A phenylalanine, flanked by a methionine and a leucine, sits in a helix of the target, mitochondrial peptidyl-tRNA hydrolase 2 from Apocrita. The site also takes in a leucine-rich helix near the start of the chain and neighbouring loops. Every structure and outcome here is computed, with effects judged at the modelled interface, and nothing is measured.

Target sequence: MGELLSRLVYLIKNGMPKEPYKMVLVVRTDILMTKGKVASQCSHAAVECFSKSSKNIMQKKNVESWMFLGQPKIVLKINSEDSIIKLSDDAKKIGLVTSLIRDAGRTQLEPGTISVLGIGPGPNRLIDKITSHLKLL

Starting sequence of the 65-residue minibinder: DILDKFTREDVKKLIDALELVQEAYRKAGPDSPRSAHLKKDIKELREFLEKIKKRKGFDDLKISQ

Substitutions are always in the binder. Each mutant is made from, and compared with, the best design so far, called the template. The starting design has no reliable predicted position on the target.

## Position 6

Does Phe6Val reduce the binder's predicted affinity for the target? Yes, it reduces it. A small branched side chain replaces an aromatic ring in the binder's opening loop. Neither version docks reliably, so contacts cannot explain the drop. The template stays.

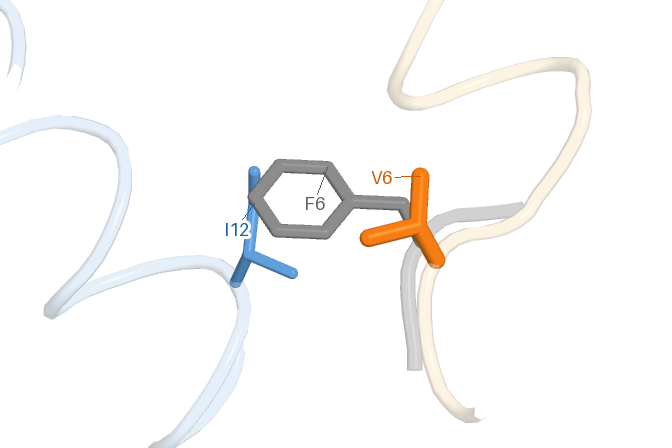
Phe6Val near the target's Ile12, with the old binder laid onto the new pose, the old side chain gray, the new one orange and target residues blue. Here and below, any dashes link polar atoms that lie close in one sampled model; the text counts only contacts that most of the models share.

## Positions 21 and 37

Would Val21Ser with His37Asn hurt the binder's modelled grip? Yes, it would weaken it. The pair puts a small polar residue in each binder helix, but the placement remains uncertain and the cause is unclear. Neither substitution is kept.

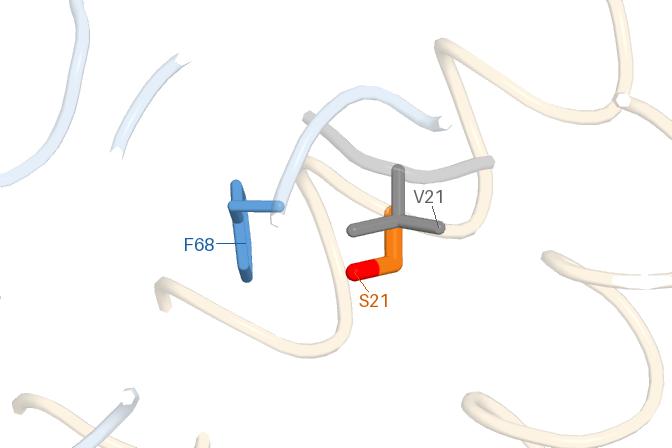
Val21Ser beside the target's Phe68.

## Positions 17 and 20

Do Ala17Phe and Leu20Phe strengthen the binder's predicted hold? Yes, they strengthen it. The previously unsettled binder now takes a defined position. From its first helix, Phe17 rests against the target's Met16, Pro17 and Phe68, while Phe20 meets the target's Lys18, Glu19 and Leu69.

Large rings a helical turn apart can cover a broad nonpolar patch, including the carbon stems of charged residues, which probably explains the gain. They share the credit, and this mutant becomes the template.

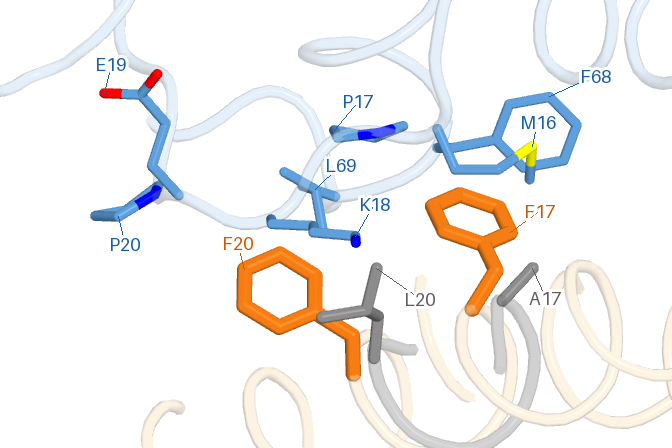
Ala17Phe and Leu20Phe among the target's Met16 to Pro20, Phe68 and Leu69.

## Positions 17 and 48

Is Phe17Trp with Phe48Tyr expected to damage binding? It is, and severely. In the template, Phe17 lies against the target's Met16, Pro17 and Phe68, and Phe48, in the second helix, against its Leu5 and Leu8. The mutant has no dependable placement. Tryptophan may be too bulky, or tyrosine's hydroxyl may be unwelcome among leucines. Both are dropped.

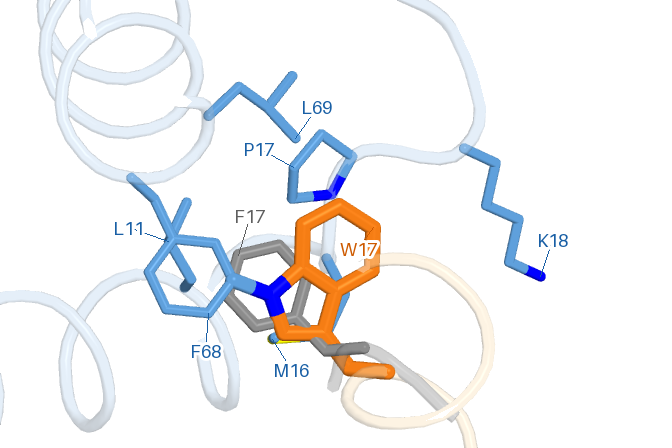
Phe17Trp amid the target's Leu11, Met16, Pro17, Lys18, Phe68 and Leu69.

## Position 41

Does Asp41Asn enhance predicted binding? Yes, it enhances it. Asp41, in the second helix, only grazes the target's Met67 and Phe68. Asn41 hydrogen-bonds to the backbone of both and leans on Phe68, although the binder's His37 gives up its own bond to Met67.

An amide can donate hydrogen bonds to backbone carbonyls, which a charged aspartate cannot, and that likely accounts for the improvement. Asn41 joins the template.

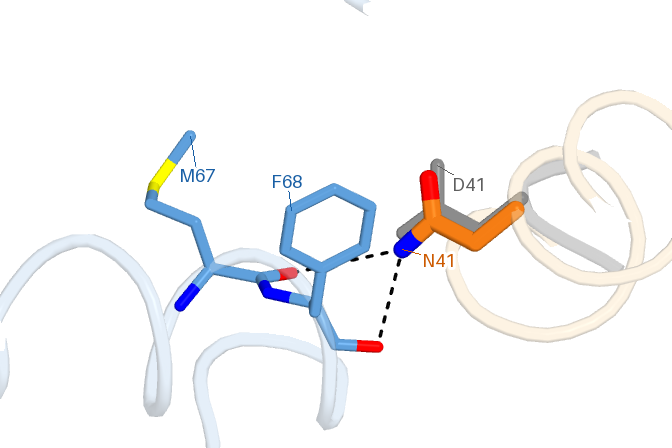
Asp41Asn next to the target's Met67 and Phe68.

## Positions 12 and 34

Does Lys12Ile with Arg34Gln reduce predicted affinity? Yes, it lowers it. Binder position 12 makes no lasting contact as either residue. Arg34, in the second helix, reaches the target's Gly70 and Pro72, whereas the shorter glutamine reaches only Gly70. Asn41 also loses its bond to the target's Met67. This mutant alone cannot show which substitution is costly, and it is set aside.

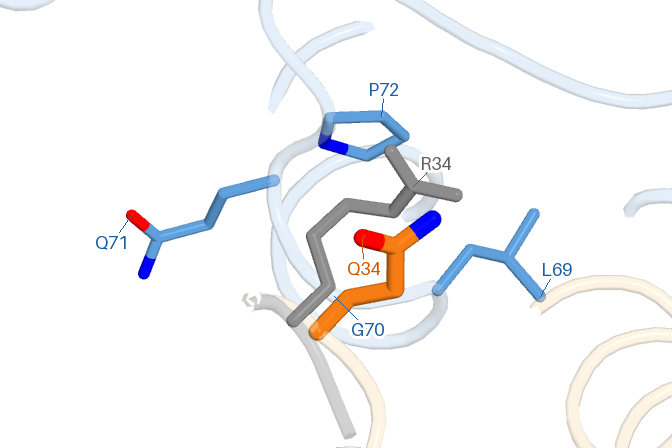
Arg34Gln by the target's Leu69, Gly70, Gln71 and Pro72.

## Positions 10 and 33

Would Asp10Glu with Pro33Ala hurt the modelled grip? No, it should hold about steady. Glu10 loses the contact Asp10 makes with the target's Ile12, and binder loop position 33 stays clear of the interface. The binder's opening loop sheds contacts with the target's Leu5 and Val9, while its Leu14 and Val21 gain the target's Met16 and Phe68, respectively. These shifts may cancel out. The template is unchanged.

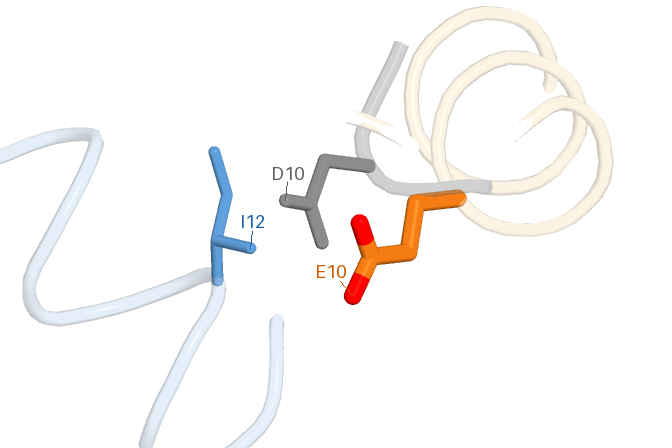
Asp10Glu near the target's Ile12.

## Position 13

Does Lys13Met strengthen the predicted hold? No, it gets weaker. Lys13, in the first helix, just brushes the target's Ile12 and Met16. Methionine settles against Met16, but the binder's Phe17 loses touch with the target's Leu11. The new nonpolar contact may come at the expense of the ring's seating. Lys13 stays.

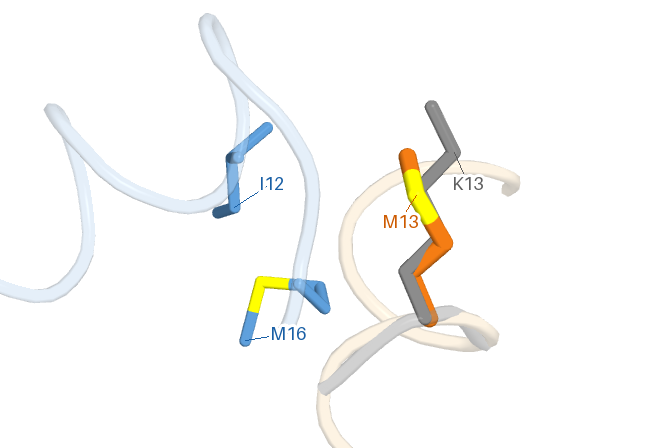
Lys13Met alongside the target's Ile12 and Met16.

## Position 34

Is Arg34Gln alone expected to damage binding? It isn't; binding is stable. Glutamine again keeps the target's Gly70 and gives up Pro72, with gains and losses scattered elsewhere. Arginine's extra reach thus seems dispensable, and the earlier drop points to Lys12Ile or to the combination. The template is left as it is.

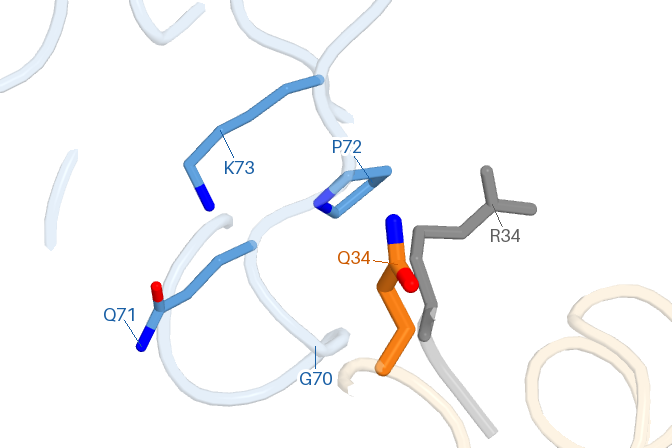
Arg34Gln beside the target's Gly70, Gln71, Pro72 and Lys73.

## Positions 14 and 34

Does Leu14Gln with Arg34Lys enhance predicted binding? No, it reduces it sharply. The template's Leu14 nestles against the target's Leu8 and Ile12, and its Arg34 against Gly70 and Pro72, but the mutant cannot be placed with confidence. Since position 34 tolerates glutamine, the likelier cause is the polar amide at 14 facing an oily helix surface. Neither is kept.

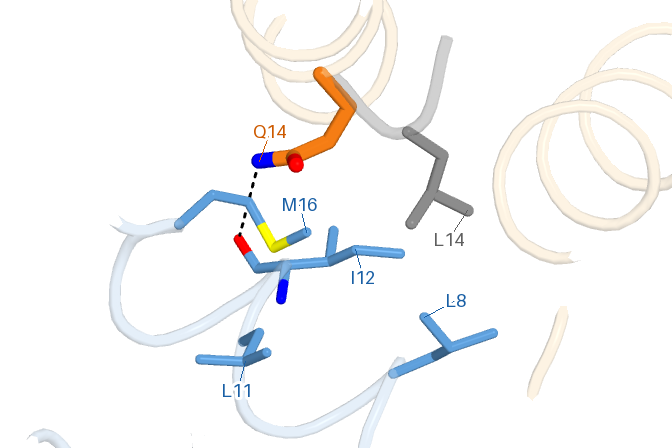
Leu14Gln among the target's Leu8, Leu11, Ile12 and Met16.

## Positions 10 and 20

Does Asp10Met with Phe20Lys reduce predicted affinity? Yes, by a wide margin. Before the change, Asp10 touches the target's Ile12, and Phe20 spreads over its Pro17, Lys18, Glu19 and Leu69. Afterwards, no reliable docking remains. Trading that broad ring for a flexible, charged chain is the more plausible cause, though Met10 may contribute. The template stands.

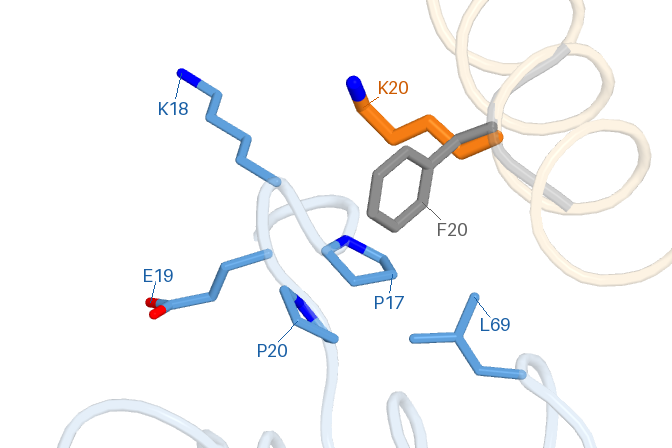
Phe20Lys by the target's Pro17 to Pro20 and Leu69.

## Positions 34 and 48

Would Arg34Gln with Phe48Ile hurt the modelled grip? No, it would improve it. Phe48 meets the target's Leu5 and Leu8, and isoleucine keeps these while adding Met1 and Leu4. Gln34 retains only the target's Gly70, and the binder's Phe17 slips off the target's Leu11.

Arg34Gln makes little difference alone, so the gain probably comes from Ile48, whose branched shape seems to fit among leucines better than a flat ring. Both enter the template.

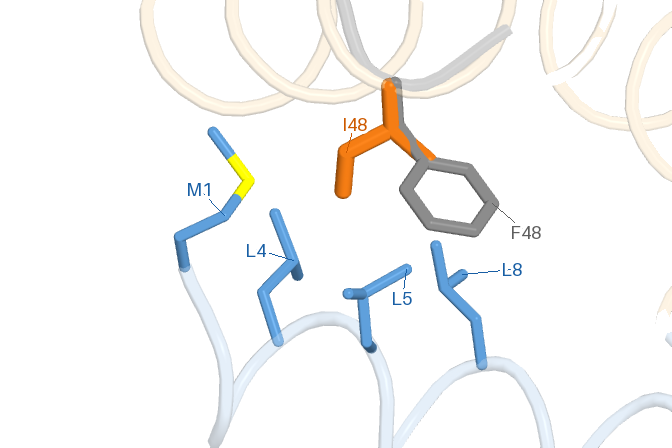
Phe48Ile against the target's Met1, Leu4, Leu5 and Leu8.

## Positions 41 and 45

Do Asn41Val and Leu45Ala strengthen the predicted hold? No, it gets much weaker. Val41 still touches the target's Phe68, but its side chain cannot hydrogen-bond to the backbone there or at Met67. Leu45 lies against the target's Leu8, whereas alanine scarcely reaches Leu4.

New bonds from the binder's Gln34 and His37 to the target's backbone do not make up the difference. Either loss could be responsible, and both substitutions are discarded.

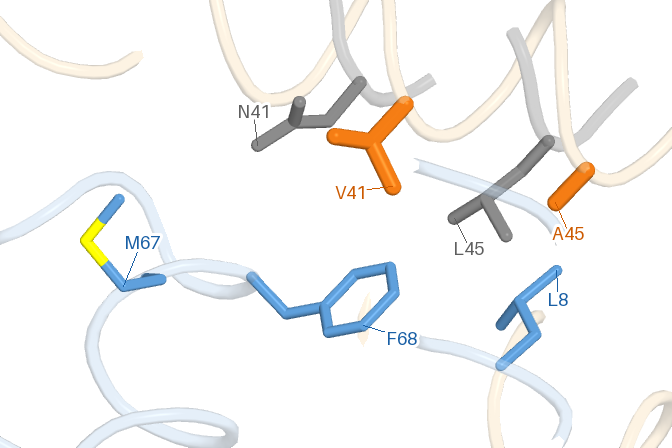
Asn41Val and Leu45Ala with the target's Leu8, Met67 and Phe68.

## Positions 17 and 47

Is Phe17Thr with Glu47Asp expected to damage binding? It is; binding suffers. Thr17 keeps the target's Met16 and Phe68 but loses Pro17, and the binder's second helix loses contacts at the target's Met67, Gly70 and Gln71. Position 47 has no lasting contact either way, so the missing ring is the likelier cause. The template stays.

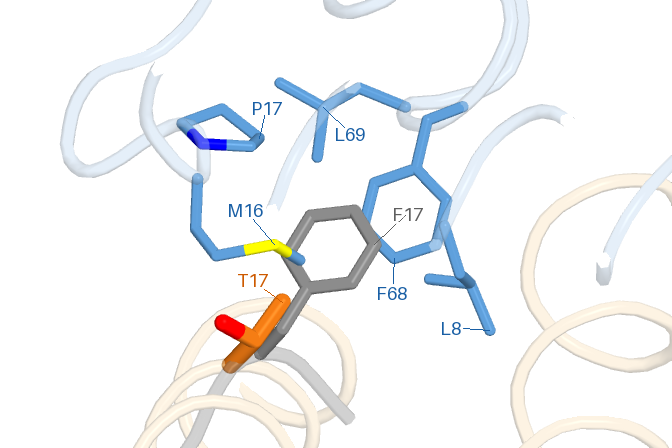
Phe17Thr among the target's Leu8, Met16, Pro17, Phe68 and Leu69.

## Positions 47 and 51

Does Glu47Val with Lys51Glu enhance predicted binding? No, it is essentially unaltered. Position 47 remains off the interface, and Glu51 gives up only lysine's faint touch on the target's Met1. Contacts shift elsewhere with no net effect, suggesting that these second-helix positions matter little. Neither substitution is carried forward.

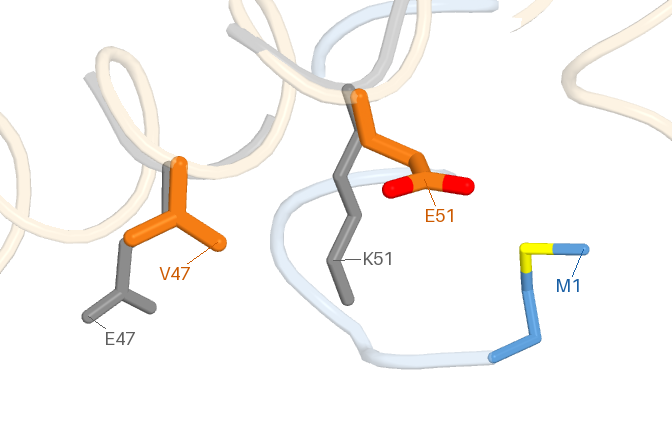
Glu47Val and Lys51Glu, with the target's Met1.

## Position 10

Does Asp10Glu alone reduce predicted affinity? No, it leaves it about as is. This time glutamate keeps the contact with the target's Ile12, offering the same charge on a longer stem. Asn41's bond to the target's Met67 disappears amid other shifts, so that bond may not be essential by itself. Asp10 remains.

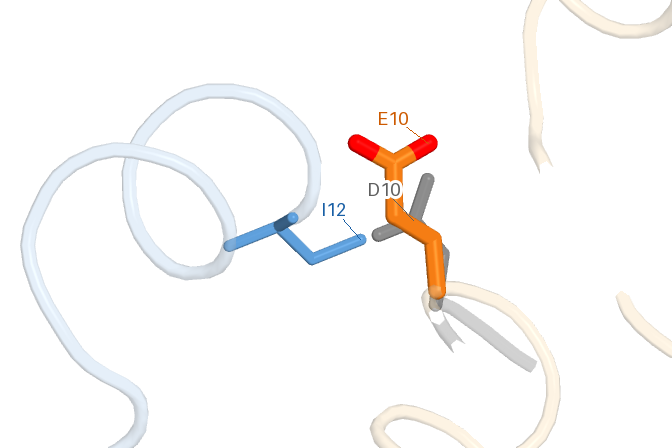
Asp10Glu next to the target's Ile12.

## Positions 17 and 47

Would Phe17Val with Glu47Leu hurt the modelled grip? Yes, it would weaken it greatly. Like threonine, Val17 touches the target's Met16 and Phe68 but misses Pro17, and the second helix again loosens at the target's Met67, Gly70 and Gln71. Leu47 makes no lasting contact.

Nonpolar character alone seems insufficient at position 17, although the contacts do not explain why this mutant falls further than the threonine one. The template is retained.

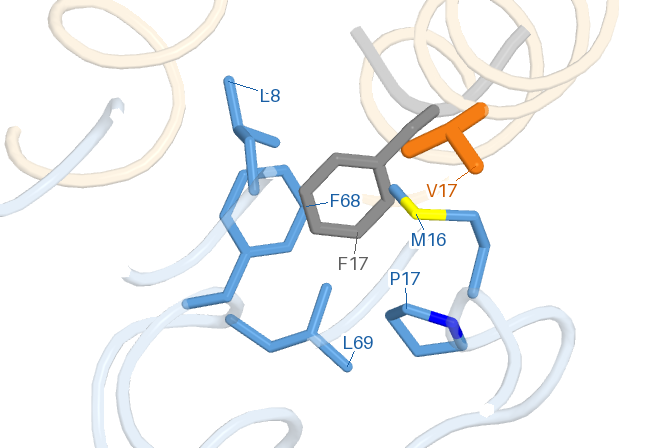
Phe17Val amid the target's Leu8, Met16, Pro17, Phe68 and Leu69.

## Position 37

Does His37Ala strengthen the predicted hold? Yes, it strengthens it. His37 presses on the target's Gly70 and Gln71, while alanine only skims Gly70, and the binder's Phe17 regains the target's Leu11. Removing bulk may let the binder seat better, and alanine also suits a helix. This mutant becomes the template.

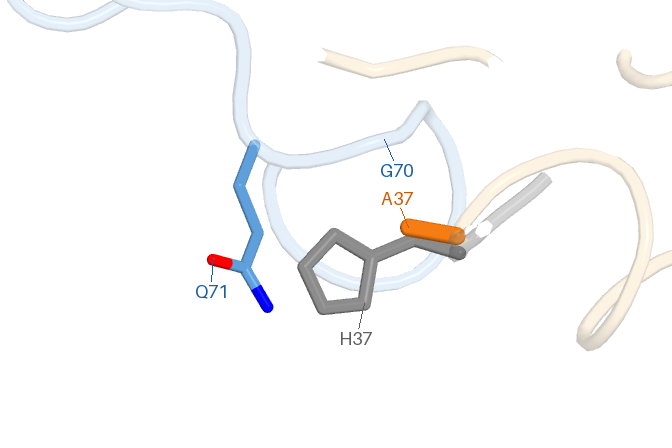
His37Ala beside the target's Gly70 and Gln71.

## What the target wants

The best design overall carries Ala17Phe, Leu20Phe, Arg34Gln, His37Ala, Asp41Asn and Phe48Ile. It has a confidently modelled interface and is predicted to bind far better than the start.

Final sequence: DILDKFTREDVKKLIDFLEFVQEAYRKAGPDSPQSAALKKNIKELREILEKIKKRKGFDDLKISQ

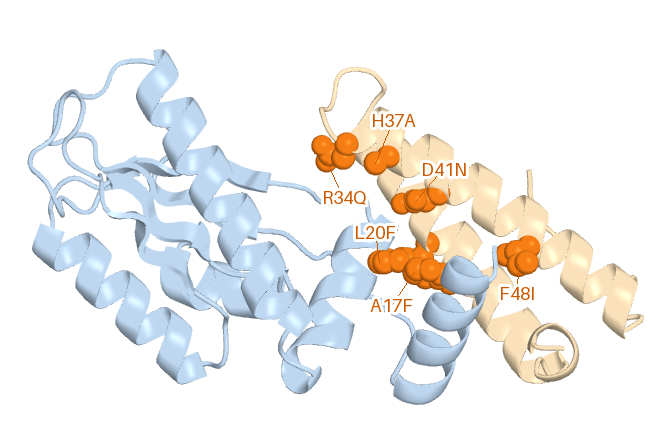
The whole final complex, with the target pale blue, the binder pale orange and side chains that differ from the start as orange spheres.

The predictions favor phenylalanines at binder positions 17 and 20, covering the target's Met16 to Glu19 loop, Phe68 and Leu69. Along the target's leucine-rich helix they favor aliphatic side chains in the binder's Leu14, Leu45 and Ile48, with its Ile2, Leu3 and Phe6 adding nonpolar cover. Asn41 supplies an amide for the target's backbone at Met67 and Phe68. Near the target's Gly70, the binder's Leu38 makes contact, a small residue is preferred at 37, and arginine or glutamine serves at 34.

The predictions disfavor aspartate at 41 and methionine at 13. On the evidence of paired substitutions, they also argue against smaller or larger residues at 17, polar ones at 14 or 20, tyrosine at 48, and stripping away the amide at 41 together with the leucine at 45.